The target is a DUF1027 domain-containing protein from Bacillales.

Target sequence: MIKVGDKYFEMIEQYRDCFDEEQFANRYSEILDKYDFVVGDFGYEQLRLKGFYKDSNKKVEISKRFATIQDYLLEYCNFGCAYFILRRIPERELKKLRAQEEIEANASDKLHDVKIAPSLPSDQKQKDS

Starting minibinder: SEDDADDYSDSDLEGLTAAQLRRLAAKQFGRFRRAMRRGQPRKARRYFRRAIRYYMAAVRAAQ

Structure prediction before any mutation:
């Protein structure tokens, strides 16, 4: 999971192992926060970042949708150009991931469901399931 | 041919794990890169669209 500011990203695809987290953070701009995907490429010397929306967003022009990243890469990223494609992880998914991690951590300690009271005389008060 | 390999329907994808779906997507991304290098834009579009469909299925399966 890749972090920039308070945003988190998942790597979808990387060609030529070109992703560098410091370089990405240096190039990242808050104007990209509104997009669902970020494409990085080296077709023009320096790292260029471009934002795209998810395909289900019917309020934006087609050329800015996820499915058109291939057209961008075919046109802009010449033969053998290095690139990467990131998906911004929405806040709802982050909350689910954090909640799931808590459940798994508690399951590894004790296999209890809801904390109602001390469940066993020899047990502490950590409970879930 | 390679063009028709791994062209799965939505029903074929049902029941697959997120990890399996991500592996299917990664394979199609590899084919996309090859088609780009070979100057085959129609194949590149086909593989990319297939790759993102499998990747998004993996995202849904992980939720």
């Amino acid at each position: 999971m890749i972090k920039v500011g308070d945003k988190y990203f998942e790597m979808i695809e990387q060609y030529r192992d070109c992703f560098d987290e410091e370089q990405f953070a240096n190039r990242y701009s808050e104007i990209l926060d509104k997009y669902d995907f970020v494409v990085g490429d080296f077709g023009y010397e320096q790292l260029r970042l471009k934002g795209f929306y998810k395909d289900s967003n019917k309020k934006v022009e087609i050329s800015k949708r996820f499915a058109t990243i291939q057209d961008y890469l075919l046109e802009y990223c010449n033969f053998g150009c290095a690139y990467f494609i990131l998906r911004r992880i929405p806040e709802r998914e982050l909350k689910k991931l954090r909640a799931q991690e808590e459940i798994e951590a508690n399951a590894s300690d004790k296999l209890h469901d809801v904390k109602i009271a001390p469940s066993l005389p020899s047990d502490q008060k950590q409970k879930d399931s | 041919s390679e063009d028709d390999a791994d062209d799965y329907s939505d029903s074929d994808l049902e029941g697959l794990t997120a990890a399996q779906l991500r592996r299917l997507a990664a394979k199609q991304f590899g084919r996309f890169r090859r088609a780009m290098r070979r100057g085959q834009p129609r194949k590149a579009r086909r593989y990319f669209r297939r790759a993102i469909r499998y990747y998004m299925a993996a995202v849904r399966a992980a939720q």

All structures and binding outcomes described here are computed predictions, not measurements.

R38->Y + Y55->S + Q63->I ranks far lower than the starting design, which remains the baseline. The variant cannot be placed reliably on the target. In the baseline, binder Y55 on helix 3 hydrogen bonds to target E10 and R87 and lies against I12. Binder Q63 hydrogen bonds to target E93, while binder R38 has no lasting partner. Serine is probably too short to replace the tyrosine, though its effect cannot be separated from the other edits.

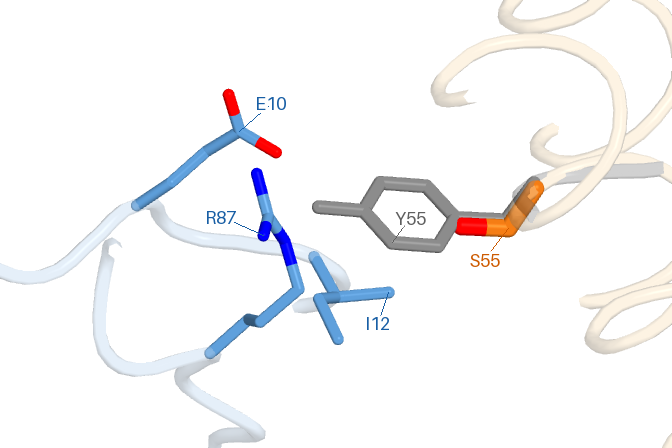
Y55->S overlaid on the baseline pose, with the old side chain gray, the new one orange and target E10, I12 and R87 blue. Throughout, dashed lines are the polar contacts of just the one model drawn; the text follows the consensus of the predictions, so the two can differ.

F29->Q is predicted to impair binding severely. Binder F29, on helix 2, rests against target I12 and E13, and with glutamine no dependable binding mode emerges. A polar amide is likely a poor cover for the nonpolar isoleucine.

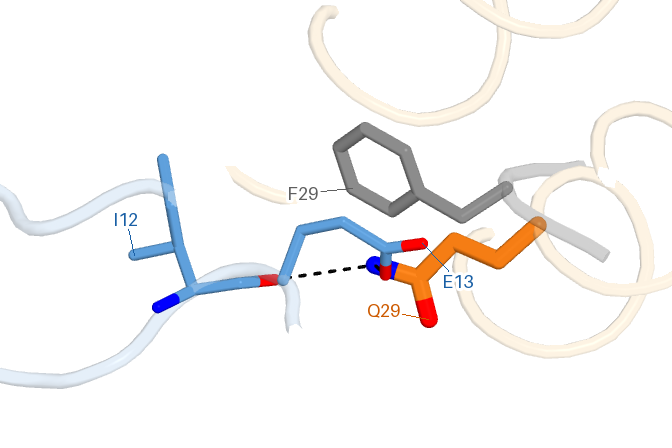
F29->Q beside target I12 and E13.

For P41->I + A44->W + Q63->L, the predicted effect is strongly negative, and the binder's placement becomes uncertain. In baseline helix 3, A44 sits against target L74 and P41 just grazes it. Tryptophan may crowd this spot, and a leucine side chain cannot keep the hydrogen bond to target E93, but no edit can be singled out.

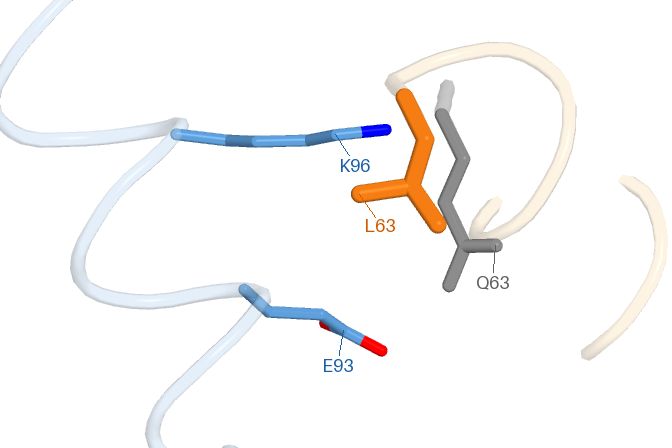
Q63->L near target E93 and K96.

With F29->Y, the modelled interface deteriorates sharply. The aromatic ring that met target I12 and E13 is retained, yet the complex is no longer well defined. The added hydroxyl may lack room or a hydrogen bonding partner.

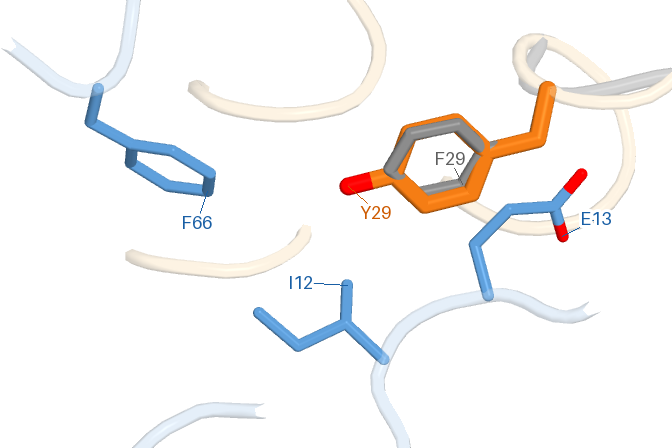
F29->Y overlaid on the baseline pose, with target I12, E13 and F66.

F29->I ranks far lower, again without a trustworthy docking arrangement. Isoleucine is nonpolar, but shorter and branched. Taken together, the edits here suggest that target I12 and E13 suit a flat, wholly nonpolar ring.

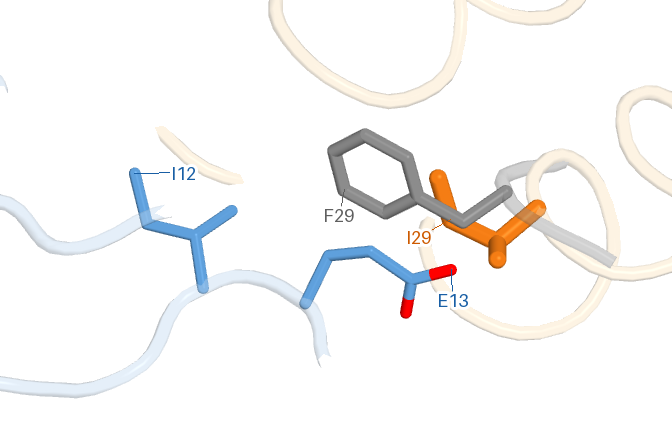
F29->I beside target I12 and E13.

R45->S is expected to hurt. Binder R45 reaches from helix 3 across target Q70 and L74 and forms a salt bridge with D71. Serine offers neither the length nor the charge, which may be why the variant finds no clear position on the target.

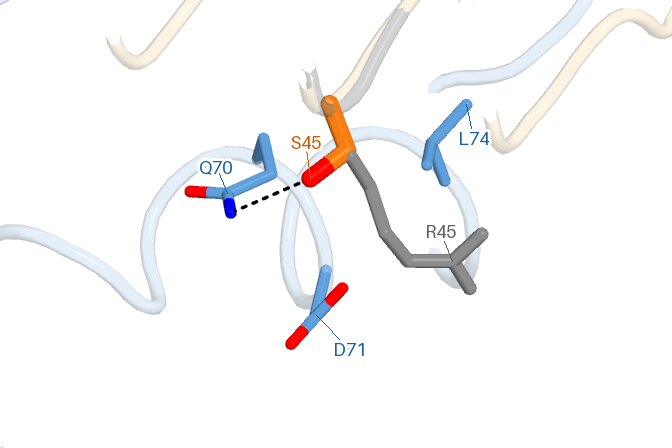
R45->S with target Q70, D71 and L74.

M36->Y is predicted to improve binding and becomes the baseline. On helix 2, methionine touched target L73 and L74. Tyrosine keeps those contacts, adds target Y15 and Y83, and hydrogen bonds to the backbone of target N78 and C81. Its ring appears to fill the site more fully while its hydroxyl anchors the far end. Elsewhere, binder R22 gains a salt bridge with target E10, and binder R33 settles against target E13.

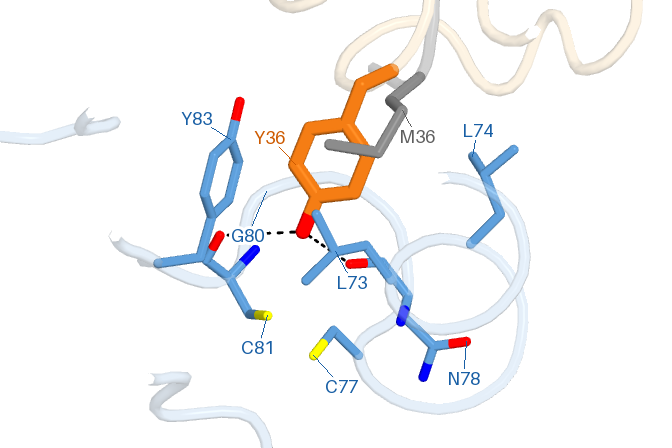
M36->Y among target L73, L74, N78, C81 and Y83.

Y36->F ranks lower than the new baseline. Phenylalanine still contacts target Y15, L73, L74 and Y83, and adds C77 and F79, but the backbone hydrogen bonds are gone. Binder R22 also loses target E10, and binder F48 loses target F66. Since the edit removes only the hydroxyl, its hydrogen bonds seem worth more than the extra nonpolar contact.

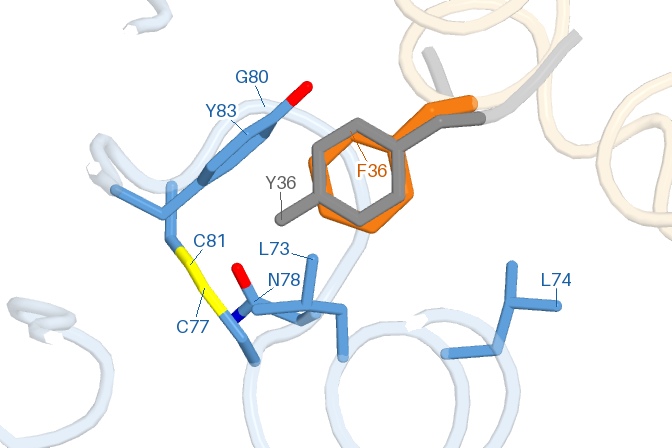
Y36->F among target L73, L74, C77, N78, C81 and Y83.

The predicted effect of F32->V is strongly negative. Binder F32, on helix 2, lies against target Q70, L73 and Y83, whereas the valine variant has no convincing bound arrangement. The smaller side chain probably leaves a gap, and valine is also less suited to a helix.

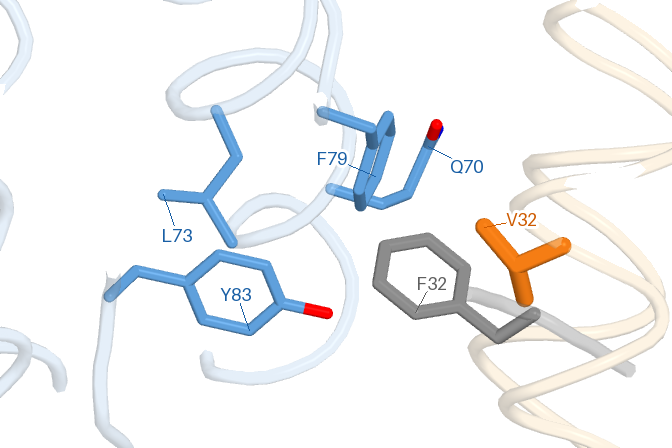
F32->V with target Q70, L73, F79 and Y83.

Y36->F + M56->I + Q63->N is predicted to impair binding. Binder F36 keeps the ring contacts but again lacks the hydrogen bonds to the target backbone. Binder I56 meets target F66 as methionine did. At the binder's tail, Q63 only brushed target E93, while N63 rests against it and makes a backbone hydrogen bond to target K96. The missing hydroxyl is a plausible cause, because Y36->F also ranks lower alone.

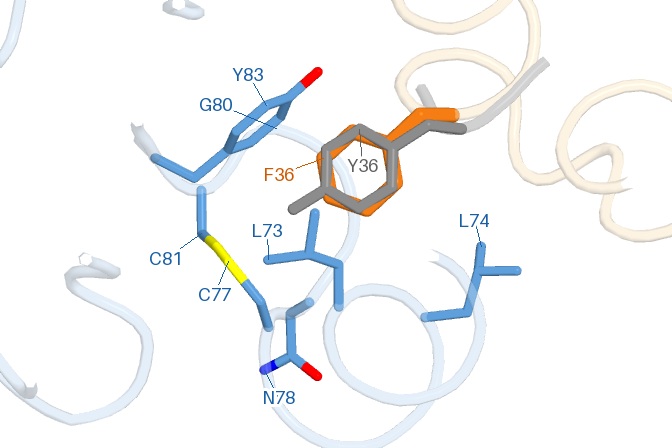
Y36->F with target L73, L74, N78, C81 and Y83.

A19->E + R22->Y + Y36->M ranks far lower, and how it would sit on the target is unresolved. Binder A19 had no regular partner, Y22 cannot reproduce arginine's salt bridge with target E10, and M36 gives up the tyrosine's ring and hydroxyl. The share of each helix 2 edit is unknown.

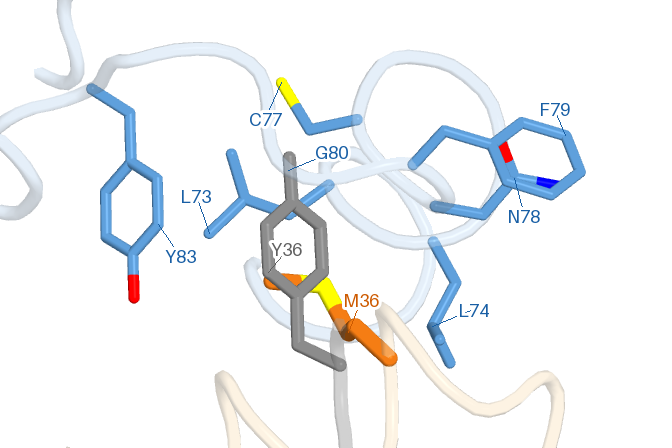
Y36->M among target L73, L74, N78 and Y83.

Y36->F + P41->F + Y55->K is expected to hurt badly, and yields no reliable complex. The edits remove the hydroxyl at binder position 36, add bulk where proline skimmed target Q70 and L74, and replace the ring spanning target E10, I12 and R87. Lysine might also be repelled by that arginine. Both variants lacking binder Y55 fare very poorly, but neither isolates it.

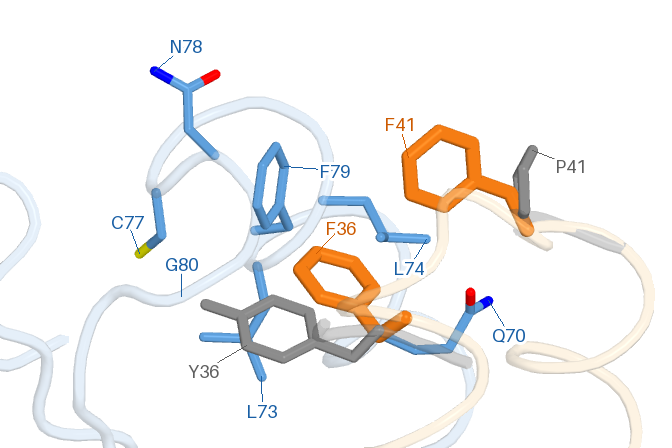
Y36->F + P41->F overlaid on the baseline pose, with target Q70, L73, L74 and N78.

With R33->N, the modelled interface improves, and the edit joins the baseline. On helix 2, arginine formed a salt bridge with target E13 and lay against Y15. Asparagine keeps the Y15 contact and hydrogen bonds to target E13 and Y83, so a compact amide may fit between these polar groups better than a long, flexible cation. The gain comes despite binder R22 also losing its salt bridge with target E10.

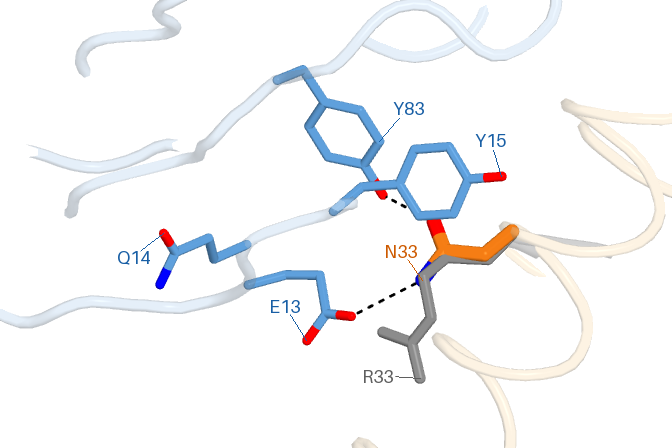
R33->N with target E13, Q14, Y15 and Y83.

L13->F + Q20->E + R34->K ranks higher and is carried forward. Binder position 13 is in a loop and the others are on helix 2, and none makes persistent contact with the target before or after. The salt bridge from binder R22 to target E10 returns, but the edited residues' own contacts do not explain the result.

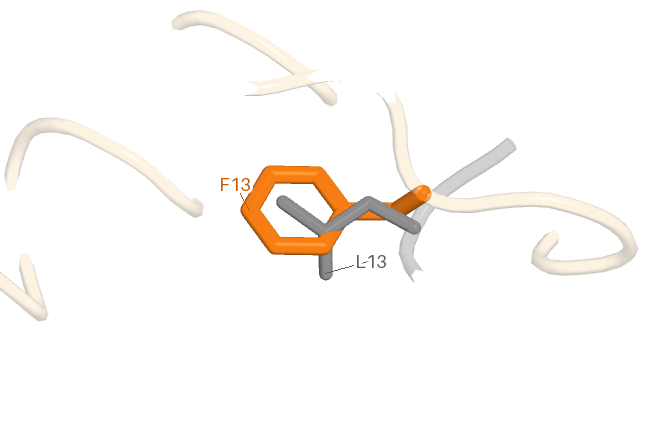
L13->F, with no target residue near enough to draw.

A44->K has a negative predicted effect. Lysine touches target L74 as alanine did, and binder M56 gains contact with target F37, so the contacts offer no clear reason. One possibility is that a long, charged side chain is unfavorable beside the leucine.

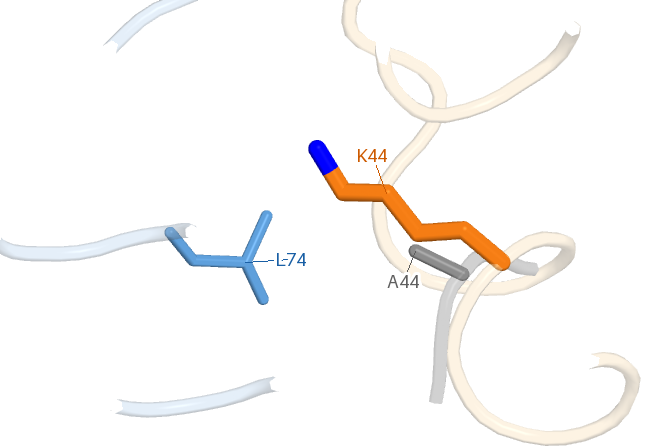
A44->K beside target L74.

P41->K ranks about level with the baseline and is not kept. Lysine lies against target L74, which proline hardly reached, but the added contact brings no evident predicted benefit.

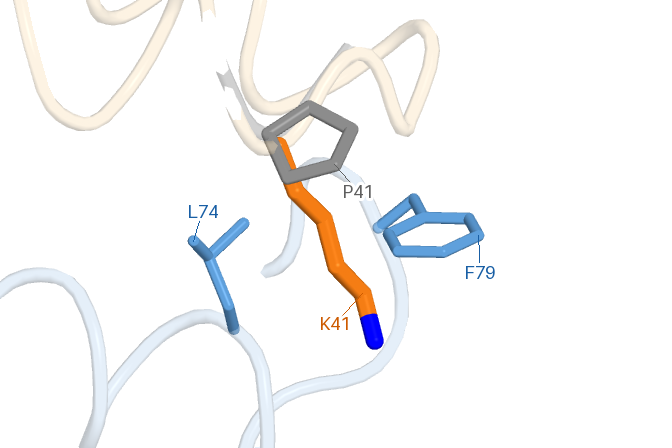
P41->K near target L74 and F79.

D7->Q leaves predicted binding essentially unchanged, so the baseline stands. Neither side chain at this helix 1 position engages the target consistently, which fits a neutral result.

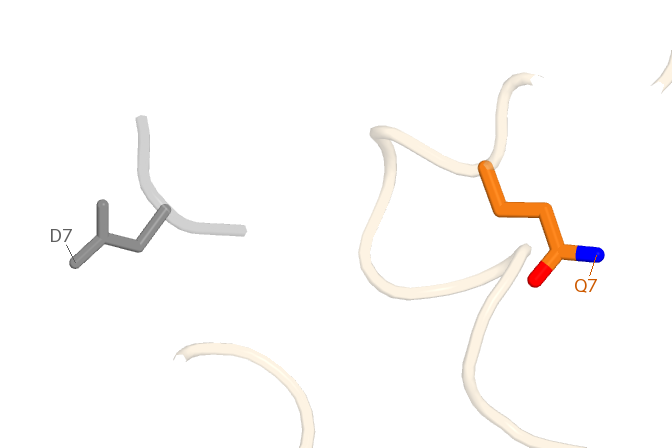
D7->Q, with the old binder overlaid on the new pose and no target residue near enough to draw.

The best design carries L13->F + Q20->E + R33->N + R34->K + M36->Y. It ranks far higher than the start, and its interface is predicted with confidence.

Final sequence: SEDDADDYSDSDFEGLTAAELRRLAAKQFGRFNKAYRRGQPRKARRYFRRAIRYYMAAVRAAQ

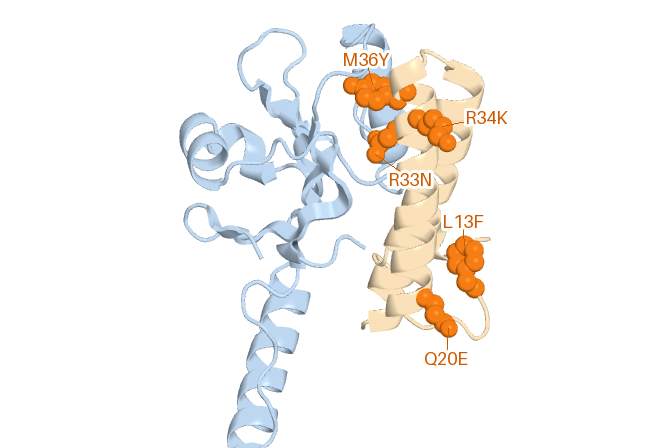
The final complex, with the target pale blue, the binder pale orange and side chains that differ from the start as orange spheres.

The predictions favor a binder that presents aromatic side chains from helices 2 and 3, supported by well placed polar groups. On helix 2, they favor F29 against target I12 and E13, F32 against target Q70, L73 and Y83, and a short amide, N33, linking target E13 and Y83. Binder position 36 does best with tyrosine, which in the final design nestles among target Y15, L73, C77, G80 and Y83 and hydrogen bonds to the C81 backbone.

On helix 3, they favor the small A44 beside target L74 and the long, positive R45 opposite target D71. Binder Y55, bonded to target E10 and R87, looks worth keeping, though the evidence comes from combined edits. Binder F48, I52, M56 and V59 add nonpolar contact across target F66, A67, I69, I85 and R87, but none is tested alone.

The predictions argue against replacing binder F29 even with tyrosine, shrinking F32 or R45, removing the Y36 hydroxyl, or placing lysine at position 44. Extra contact alone is a poor guide to predicted binding here, and ring shape and hydrogen bond placement appear to matter more.